Tuning a minibinder against a Staphylococcus kloosii protein

The target is a type I restriction modification DNA specificity domain-containing protein from Staphylococcus kloosii.

Target sequence: MNLQHKAKIIPGVLTSRIKEDSTGTRYKLYDNYDFYKDTYDDVKPDVTAKYVTVANDSAKVIVQQGDVVINLTLQQAAMIHTDNELFLTFNFSKVELHDDIDPLYFVYWFNQSREARNQIYKFVQSGTQTKKISIHSLRTMDMTYPSLAEQQLIGKLFEARERKQALLREKYTKETQLLTTKYLT

Starting binder sequence: MSSSSNSKFKKDLKEILKILQSMFGDGNPELRELLKELDDDDDDDMTESEKIELLEKVVDFIEKLLDKMKS

Predicted starting complex, target first:
């Protein structure tokens, strides 16, 4: 199934092209710090939070809890877990899925399935010097998926496993810090 | 990671398990036991080890359900 028939791929706005409107709504820009939090990654990039104030007609690039985004340069997807509304910039794309595709299943499929990773690999190789996935390439991806019930189970399995791995990493880090503190004088 | 983080963890898992219950009915005793662990009126302070153990049980349970669907 060609992905463009089951999803809208909405690119974020190029930062230099954001039209500020002082009468509008203030949003934080979605950045890699937010992305690593949403993927349960322990990477804490040194990124300064940035904000924009924009007119209400920017709704297509506003994301909120439960939305799916793709980090085009990291070639990974995430579900938004924060309860704030955020503004997407050009490094990210929003994915609006048809109701026969489970959002968590899509994130699993994009990040870990052989079907998705093989296609993404070909996109990067054909572009040679580029690491960023194009919006056109995303729209041309082929996706096969089981019944919605099976997708929901796989999506929940994926989420549970990612949370468990994050907790294991946190526990390991704390145990290492305790050992260091105990034996340093 | 405060008590609000622990409350969200329990809420998220409870939501997952309730969806599984609606999909497969309440005839599974393992599912009922998992939901009971989350519905206790106990202090919602869970250690990281307790969260990991609960997630392992949830993972194992979902894998069993997926195996049944493929048979």
């Amino acid at each position: 199934m060609n992905l463009q028939h089951k999803a809208k791929i909405i690119p974020g706005v190029l930062t230099s092209r954001i039209k500020e409107d002082s009468t509008g709504t203030r949003y934080k820009l979605y950045d890699n710090y937010d992305f690593y939090k949403d993927t349960y990654d322990d990477v804490k990039p040194d990124v300064t939070a940035k904000y924009v104030t924009v007119a209400n007609d920017s709704a297509k690039v506003i994301v909120q809890q439960g939305d799916v985004v793709i980090n085009l340069t990291l070639q990974q997807a995430a579900m938004i877990h924060t309860d704030n509304e955020l503004f997407l910039t050009f490094n990210f794309s929003k994915v609006e899925l048809h109701d026969d595709i489970d959002p968590l299943y899509f994130v699993y499929w994009f990040n870990q399935s052989r079907e998705a990773r093989n296609q993404i690999y070909k996109f990067v190789q054909s572009g040679t010097q580029t690491k960023k996935i194009s919006i056109h390439s995303l729209r041309t991806m082929d996706m096969t998926y089981p019944s919605l019930a099976e997708q929901q189970l796989i999506g929940k399995l994926f989420e549970a496993r990612e949370r468990k791995q994050a907790l294991l990493r946190e526990k390991y880090t704390k145990e290492t810090q305790l050992l260091t503190t105990k034996y340093l004088t | 990671m405060s008590s609000s983080s622990n409350s969200k963890f329990k809420k998220d898992l409870k939501e997952i398990l309730k969806i599984l219950q609606s999909m497969f009915g309440d005839g599974n005793p393992e599912l009922r036991e998992l939901l009971k662990e989350l519905d206790d009126d106990d202090d919602d302070d869970m250690t990281e080890s307790e969260k990991i153990e609960l997630l392992e049980k949830v993972v194992d349970f979902i894998e069993k359900l997926l195996d049944k669907m493929k048979s």

All the structures and outcomes here are computed predictions, plausible but untested by experiment.

What is the expected binding outcome of changing L to Y at position 66 of the binder? Predicted binding is much weaker. L66, on the binder's third helix, rests against the target's hydrophobic L153 and I154. The mutant cannot be placed reliably on the target, so its contacts are unknown, but a bulky ring with a polar tip may fit this patch poorly. The starting design remains the parent sequence, the best so far and the base for the next mutant.

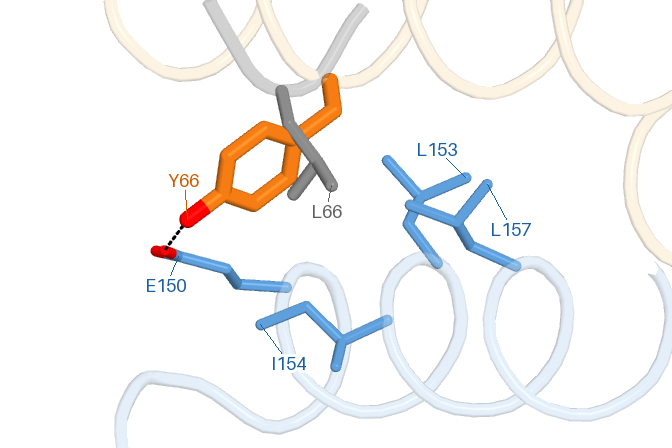
L to Y at binder position 66, with the old side chain in gray, the new one in orange, and target residues E150, L153, I154 and L157 in blue. Dashes in these pictures mark polar contacts in a single prediction; only those that persist from model to model count as bonds in the text.

Is there any binding penalty from E to M at position 48? None; the prediction is a large bonus. The binder's E48 forms a salt bridge with the target's K174, but also sits near the target's negatively charged E170. Methionine lies against both and reaches the target's L167 and K171 too. Removing the repulsion and adding hydrophobic contact seems to be worth more than the salt bridge, since even lysine and glutamate have carbon stems to lean on. This mutant becomes the parent sequence.

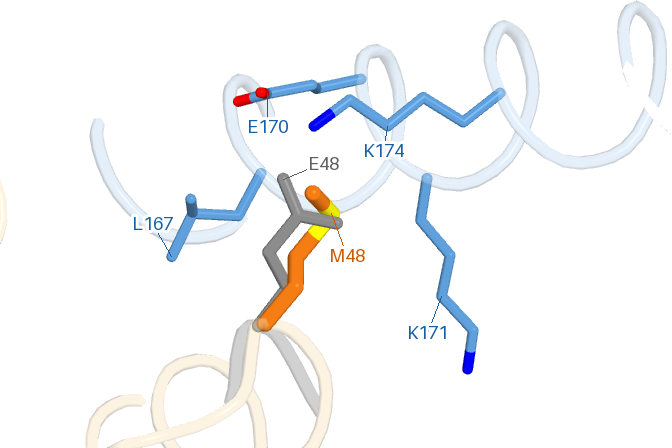
E to M at binder position 48, beside target residues L167, E170, K171 and K174.

Is it favourable or unfavourable to combine S to G at position 49, L to A at position 66 and K to R at position 70? Strongly unfavourable, as modelled. In the parent sequence, S49 hydrogen bonds to the target's K171, L66 covers its L153 and I154, and K70 pairs with its E150. No dependable bound arrangement emerges for the mutant. Alanine may leave the hydrophobic patch uncovered and glycine may loosen the helix, but their effects cannot be separated. None of the mutations is kept.

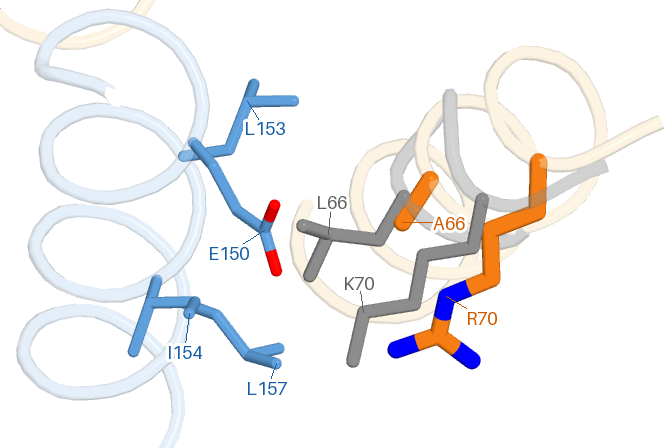
L to A at binder position 66 and K to R at position 70, overlaid on the parent's pose near target residues E150, L153, I154 and L157.

What should we expect from V to L at position 59? Predicted binding is greatly diminished. Both side chains touch the target's L157, A160 and R161, so the local contacts do not explain the drop. Elsewhere, the binder's M48 loses the target's L167, while the binder's E56 gains a salt bridge to the target's K164. Leucine branches farther from the backbone than valine and may shift how the helix sits. The parent sequence keeps V59.

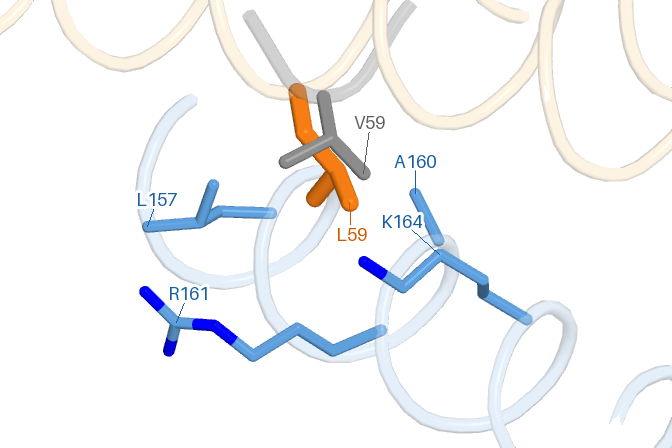
V to L at binder position 59, among target residues L157, A160, R161 and K164.

Does binding pay a penalty for D to F at position 12, S to Q at position 49 and M to Q at position 69? Yes, a large predicted penalty. On the binder's first helix, F12 touches the target's E159, A160 and R163, but cannot make aspartate's salt bridge to R163. Q49 preserves the hydrogen bond to the target's K171. Q69 only grazes the target's E150, whereas methionine spans A149, E150 and L153.

The binder's M23 and F24 also lose contacts in that region, though its K8 gains a salt bridge to the target's D83. The broken bridge to R163 and the thinner hydrophobic cover could both contribute. The mutant is set aside.

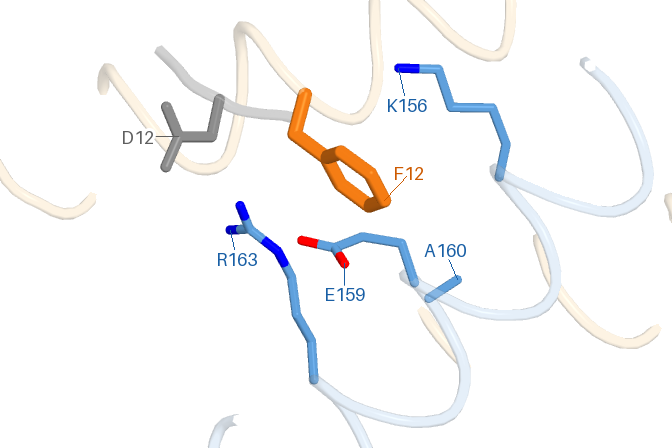
D to F at binder position 12, with target residues K156, E159, A160 and R163.

Are M to L at position 48, L to Q at position 65 and M to I at position 69 together favourable or unfavourable? Neither; the prediction looks neutral. L48 holds on to the target's L167, E170 and K171 but loses K174. The binder's Q65 and I69 only brush the target around L153, where their predecessors make fuller contact. Meanwhile, the binder's I52 reaches the target's K171, and its E56 pairs with the target's K164. Gains may offset losses, and leucine appears tolerable at position 48, at least in this company. The parent sequence stays as it is.

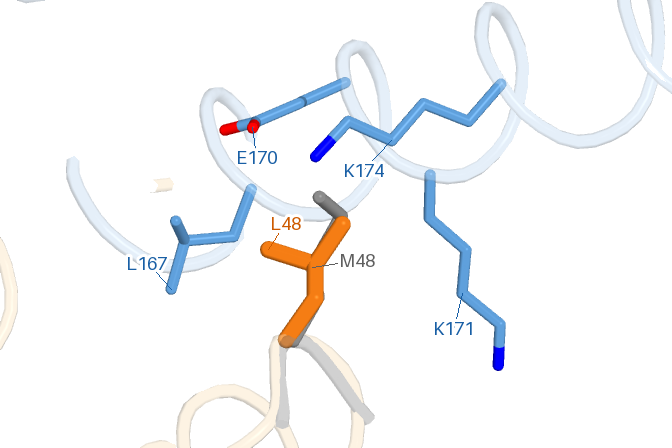
M to L at binder position 48, beside target residues L167, E170, K171 and K174.

What is the likely outcome of D to M at position 12? Binding is predicted to weaken. Methionine still lies against the target's R163, but has no charge with which to form aspartate's salt bridge. Because this mutation comes alone, it suggests that the charge pair is useful, and that swapping an acid for methionine pays off only in some surroundings. D12 stays.

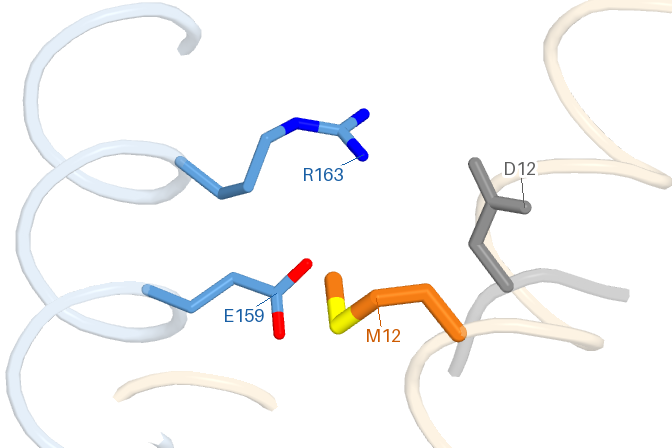
D to M at binder position 12, near target residues E159 and R163.

Any binding penalty from L to Y at position 66, now that the parent sequence carries M48? Yes, a heavy one is predicted. This time the contacts can be read: tyrosine hydrogen bonds to the target's E150 and still touches I154, but gives up L153. The binder's M23 loses its contact with that leucine as well. A new hydrogen bond is apparently poor compensation for disturbing this hydrophobic cluster, and L66 is retained.

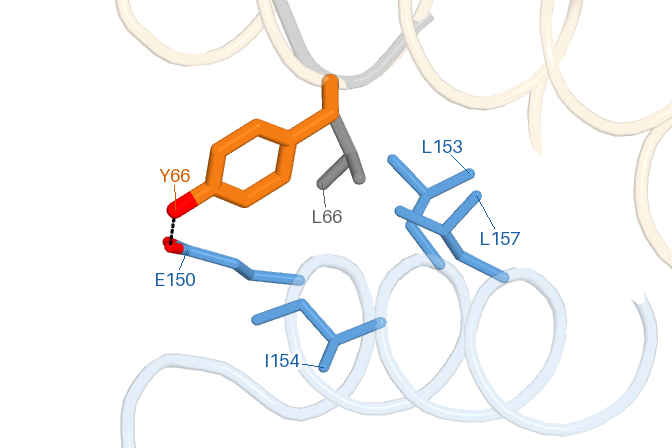
L to Y at binder position 66, with target residues E150, L153, I154 and L157.

Do S to T at position 49, I to F at position 52 and M to S at position 69 help or hurt binding? They are predicted to hurt it badly. In the parent sequence, S49 bonds to the target's K171, I52 nestles among its K164, L167 and L168, and M69 covers its A149, E150 and L153. The mutant finds no convincing placement. Phenylalanine may be too bulky for its site, or serine too small and polar to replace methionine, but neither idea is tested alone. All three mutations are dropped.

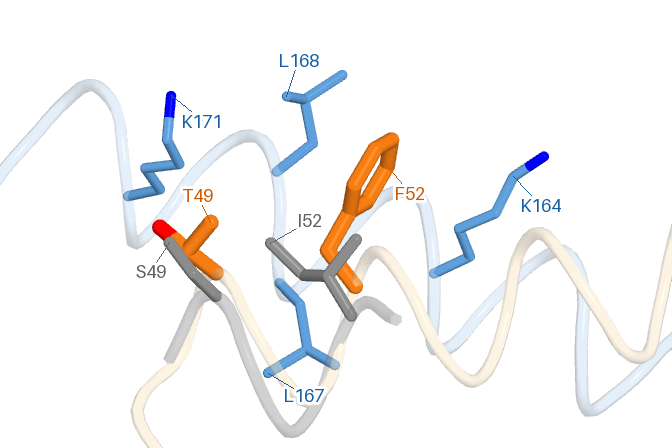
I to F at binder position 52 and S to T at position 49, with target residues K164, L167, L168 and K171.

What is the expected effect of I to L at position 16, S to D at position 49 and V to I at position 59? Predicted binding improves. L16 maintains contact with the target's K156. D49 turns the hydrogen bond with the target's positively charged K171 into a salt bridge. I59 keeps valine's contacts with the target's L157, A160 and R161 and extends to K164. In addition, the binder's L20 meets the target's K156, and its E56 pairs with the target's K164.

Unlike leucine, isoleucine adds a carbon while preserving valine's branch near the backbone, which may be why it is accommodated at position 59. No single mutation can claim the gain, and all three pass into the new parent sequence.

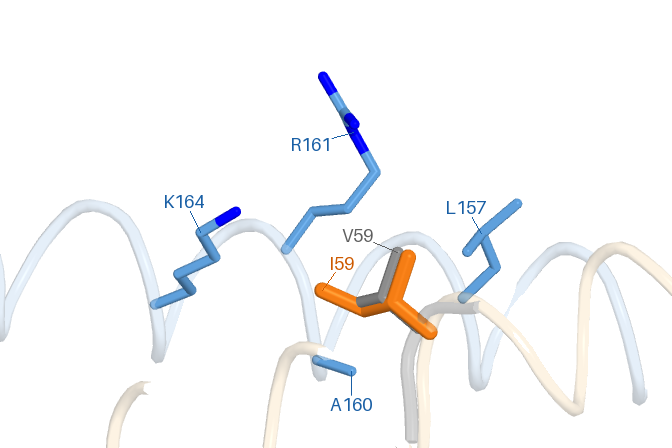
V to I at binder position 59, among target residues L157, A160, R161 and K164.

Is there a cost to E to Q at position 63? None is predicted, and no bonus either. Both side chains lean on the target's L157, a contact that presumably depends on their similar carbon stems and has little use for a charge. The parent sequence keeps E63.

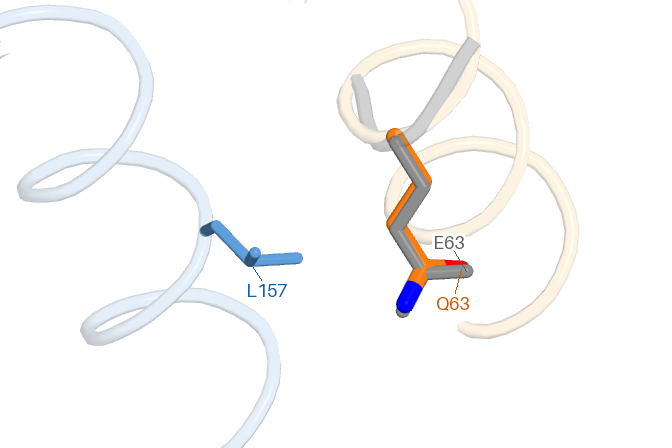
E to Q at binder position 63, next to target residue L157.

Is a mutant with D to E at position 12, I to F at position 19 and K to Y at position 51 favourable or unfavourable for binding? Unfavourable, by prediction. E12 retains the salt bridge to the target's R163 but no longer lies snugly against it. F19 adds the target's Q152 to the existing contact with K156, and Y51 touches the target's L167 as lysine does.

Elsewhere, the binder's F9 gains the target's R163, but its L20, M23 and M48 lose the target's K156, Q152 and L167, respectively. The new rings may simply be displacing their neighbours, although the blame cannot be assigned to one mutation. The parent sequence is unchanged.

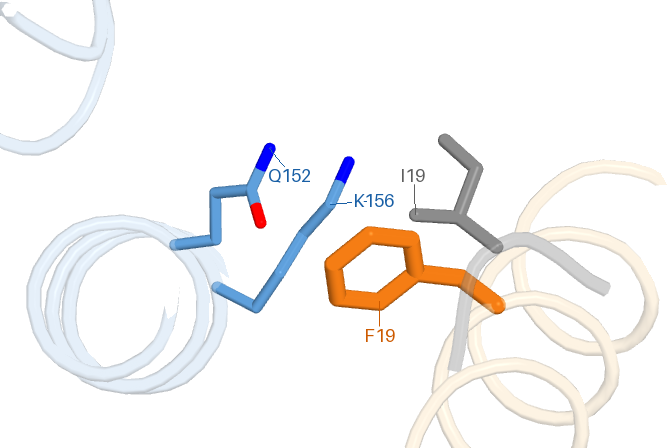
I to F at binder position 19, with target residues Q152 and K156.

What is I to M at position 62 expected to do? It leaves predicted binding about the same. Methionine touches the same target residues as isoleucine: L153, K156 and L157. The binder's E63 gains a salt bridge to the target's R161 and its L66 reaches the target's E150, while its L20, I52 and L65 each give up contact. This looks like an even trade at a site that accepts either hydrophobic side chain. I62 stays.

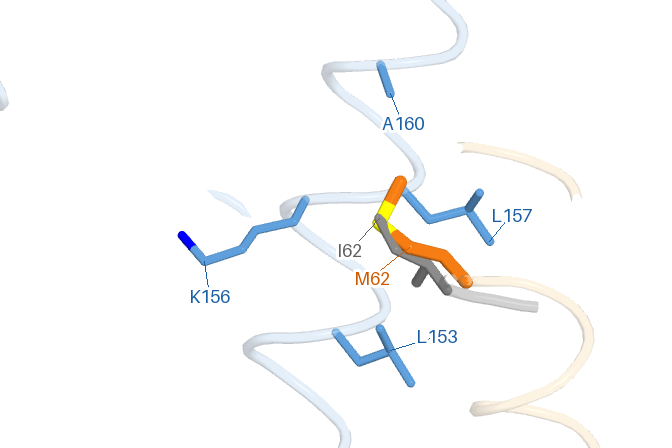
I to M at binder position 62, among target residues L153, K156, L157 and A160.

Any penalty from K to M at position 51, L to V at position 65 and K to A at position 70? Yes, modelled binding is weaker. M51 preserves contact with the target's L167, but the shorter V65 hardly reaches its L153, and A70 forfeits the salt bridge to its E150. The binder's first helix also trades contacts: I19 and L20 leave the target's K156 and D12 sits less closely against its R163, while F9 and L20 pick up the target's R163 and L153, respectively. The shortened side chains are plausible culprits, though neither is isolated. The mutant is not carried forward.

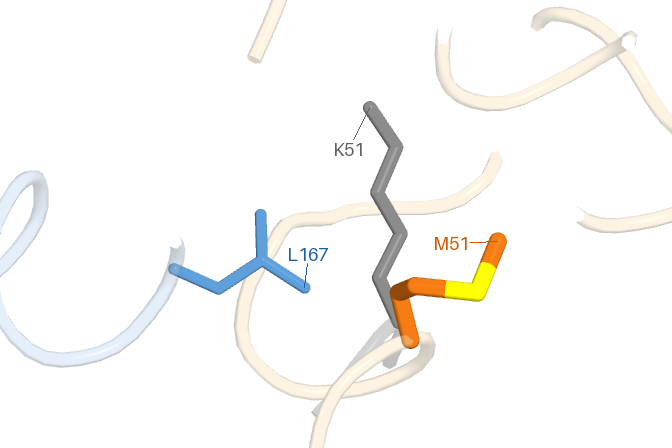
K to M at binder position 51, next to target residue L167.

Is K to R at position 70 favourable or unfavourable? Neither; predicted binding is about level. Either positive side chain forms a salt bridge with the target's E150, so K70 is kept. This also suggests that the earlier mutant containing R70 suffers mainly from its G49, its A66 or both.

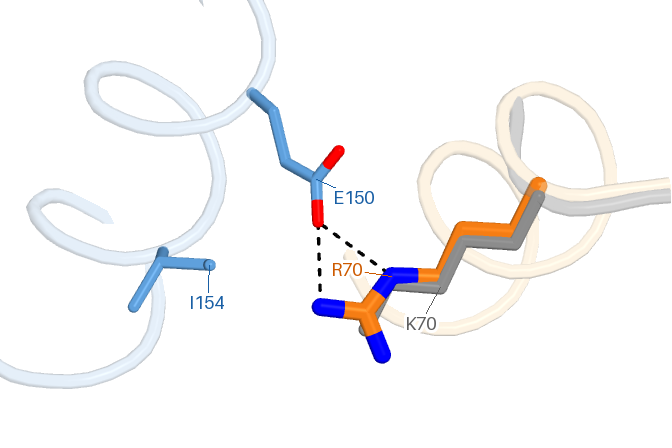
K to R at binder position 70, near target residues E150 and I154.

The best design overall carries I to L at position 16, E to M at position 48, S to D at position 49 and V to I at position 59. It is predicted to bind far better than the starting design, and its interface is modelled with confidence.

Final binder sequence: MSSSSNSKFKKDLKELLKILQSMFGDGNPELRELLKELDDDDDDDMTMDEKIELLEKVIDFIEKLLDKMKS

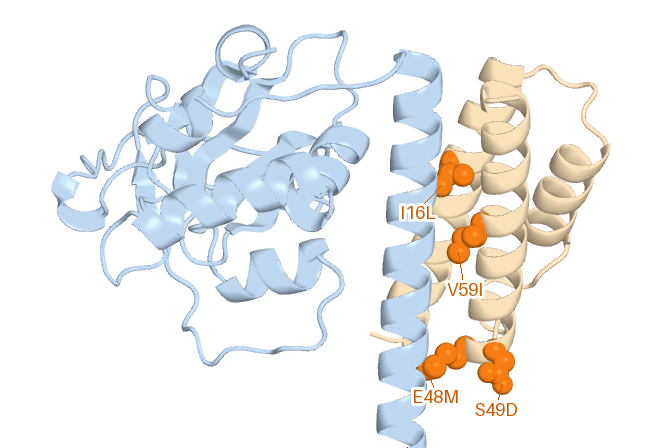
The final complex, with the target in pale blue, the binder in pale orange and the side chains that differ from the start as orange spheres.

Against this target, the predictions favour a binder that lays a stripe of nonaromatic, hydrophobic side chains along the target's helical stretch from A149 to K174. The binder's third helix supplies most of it. M48 and I52 gather around the target's L167, L55 and I59 cover its A160, and I62, L65, L66 and M69 surround its L153, helped by M23 and F24 from the first helix. The clearest gain comes from a hydrophobic residue in place of an acid at position 48. Position 59 appears to prefer valine or isoleucine, position 62 takes isoleucine or methionine, and position 66 does best with leucine among the residues tried.

Along the stripe's edges, the predictions favour complementary charges: the binder's D12, D49 and E56 face the target's R163, K171 and K164, and lysine or arginine at position 70 faces its E150. They argue against a negative charge beside the target's E170, loss of the salt bridge at binder position 12, leucine at 59 and tyrosine at 66. With less certainty, since those mutations come in groups, they also discourage adding aromatic rings elsewhere in the interface or shrinking the side chains that cover the target's L153.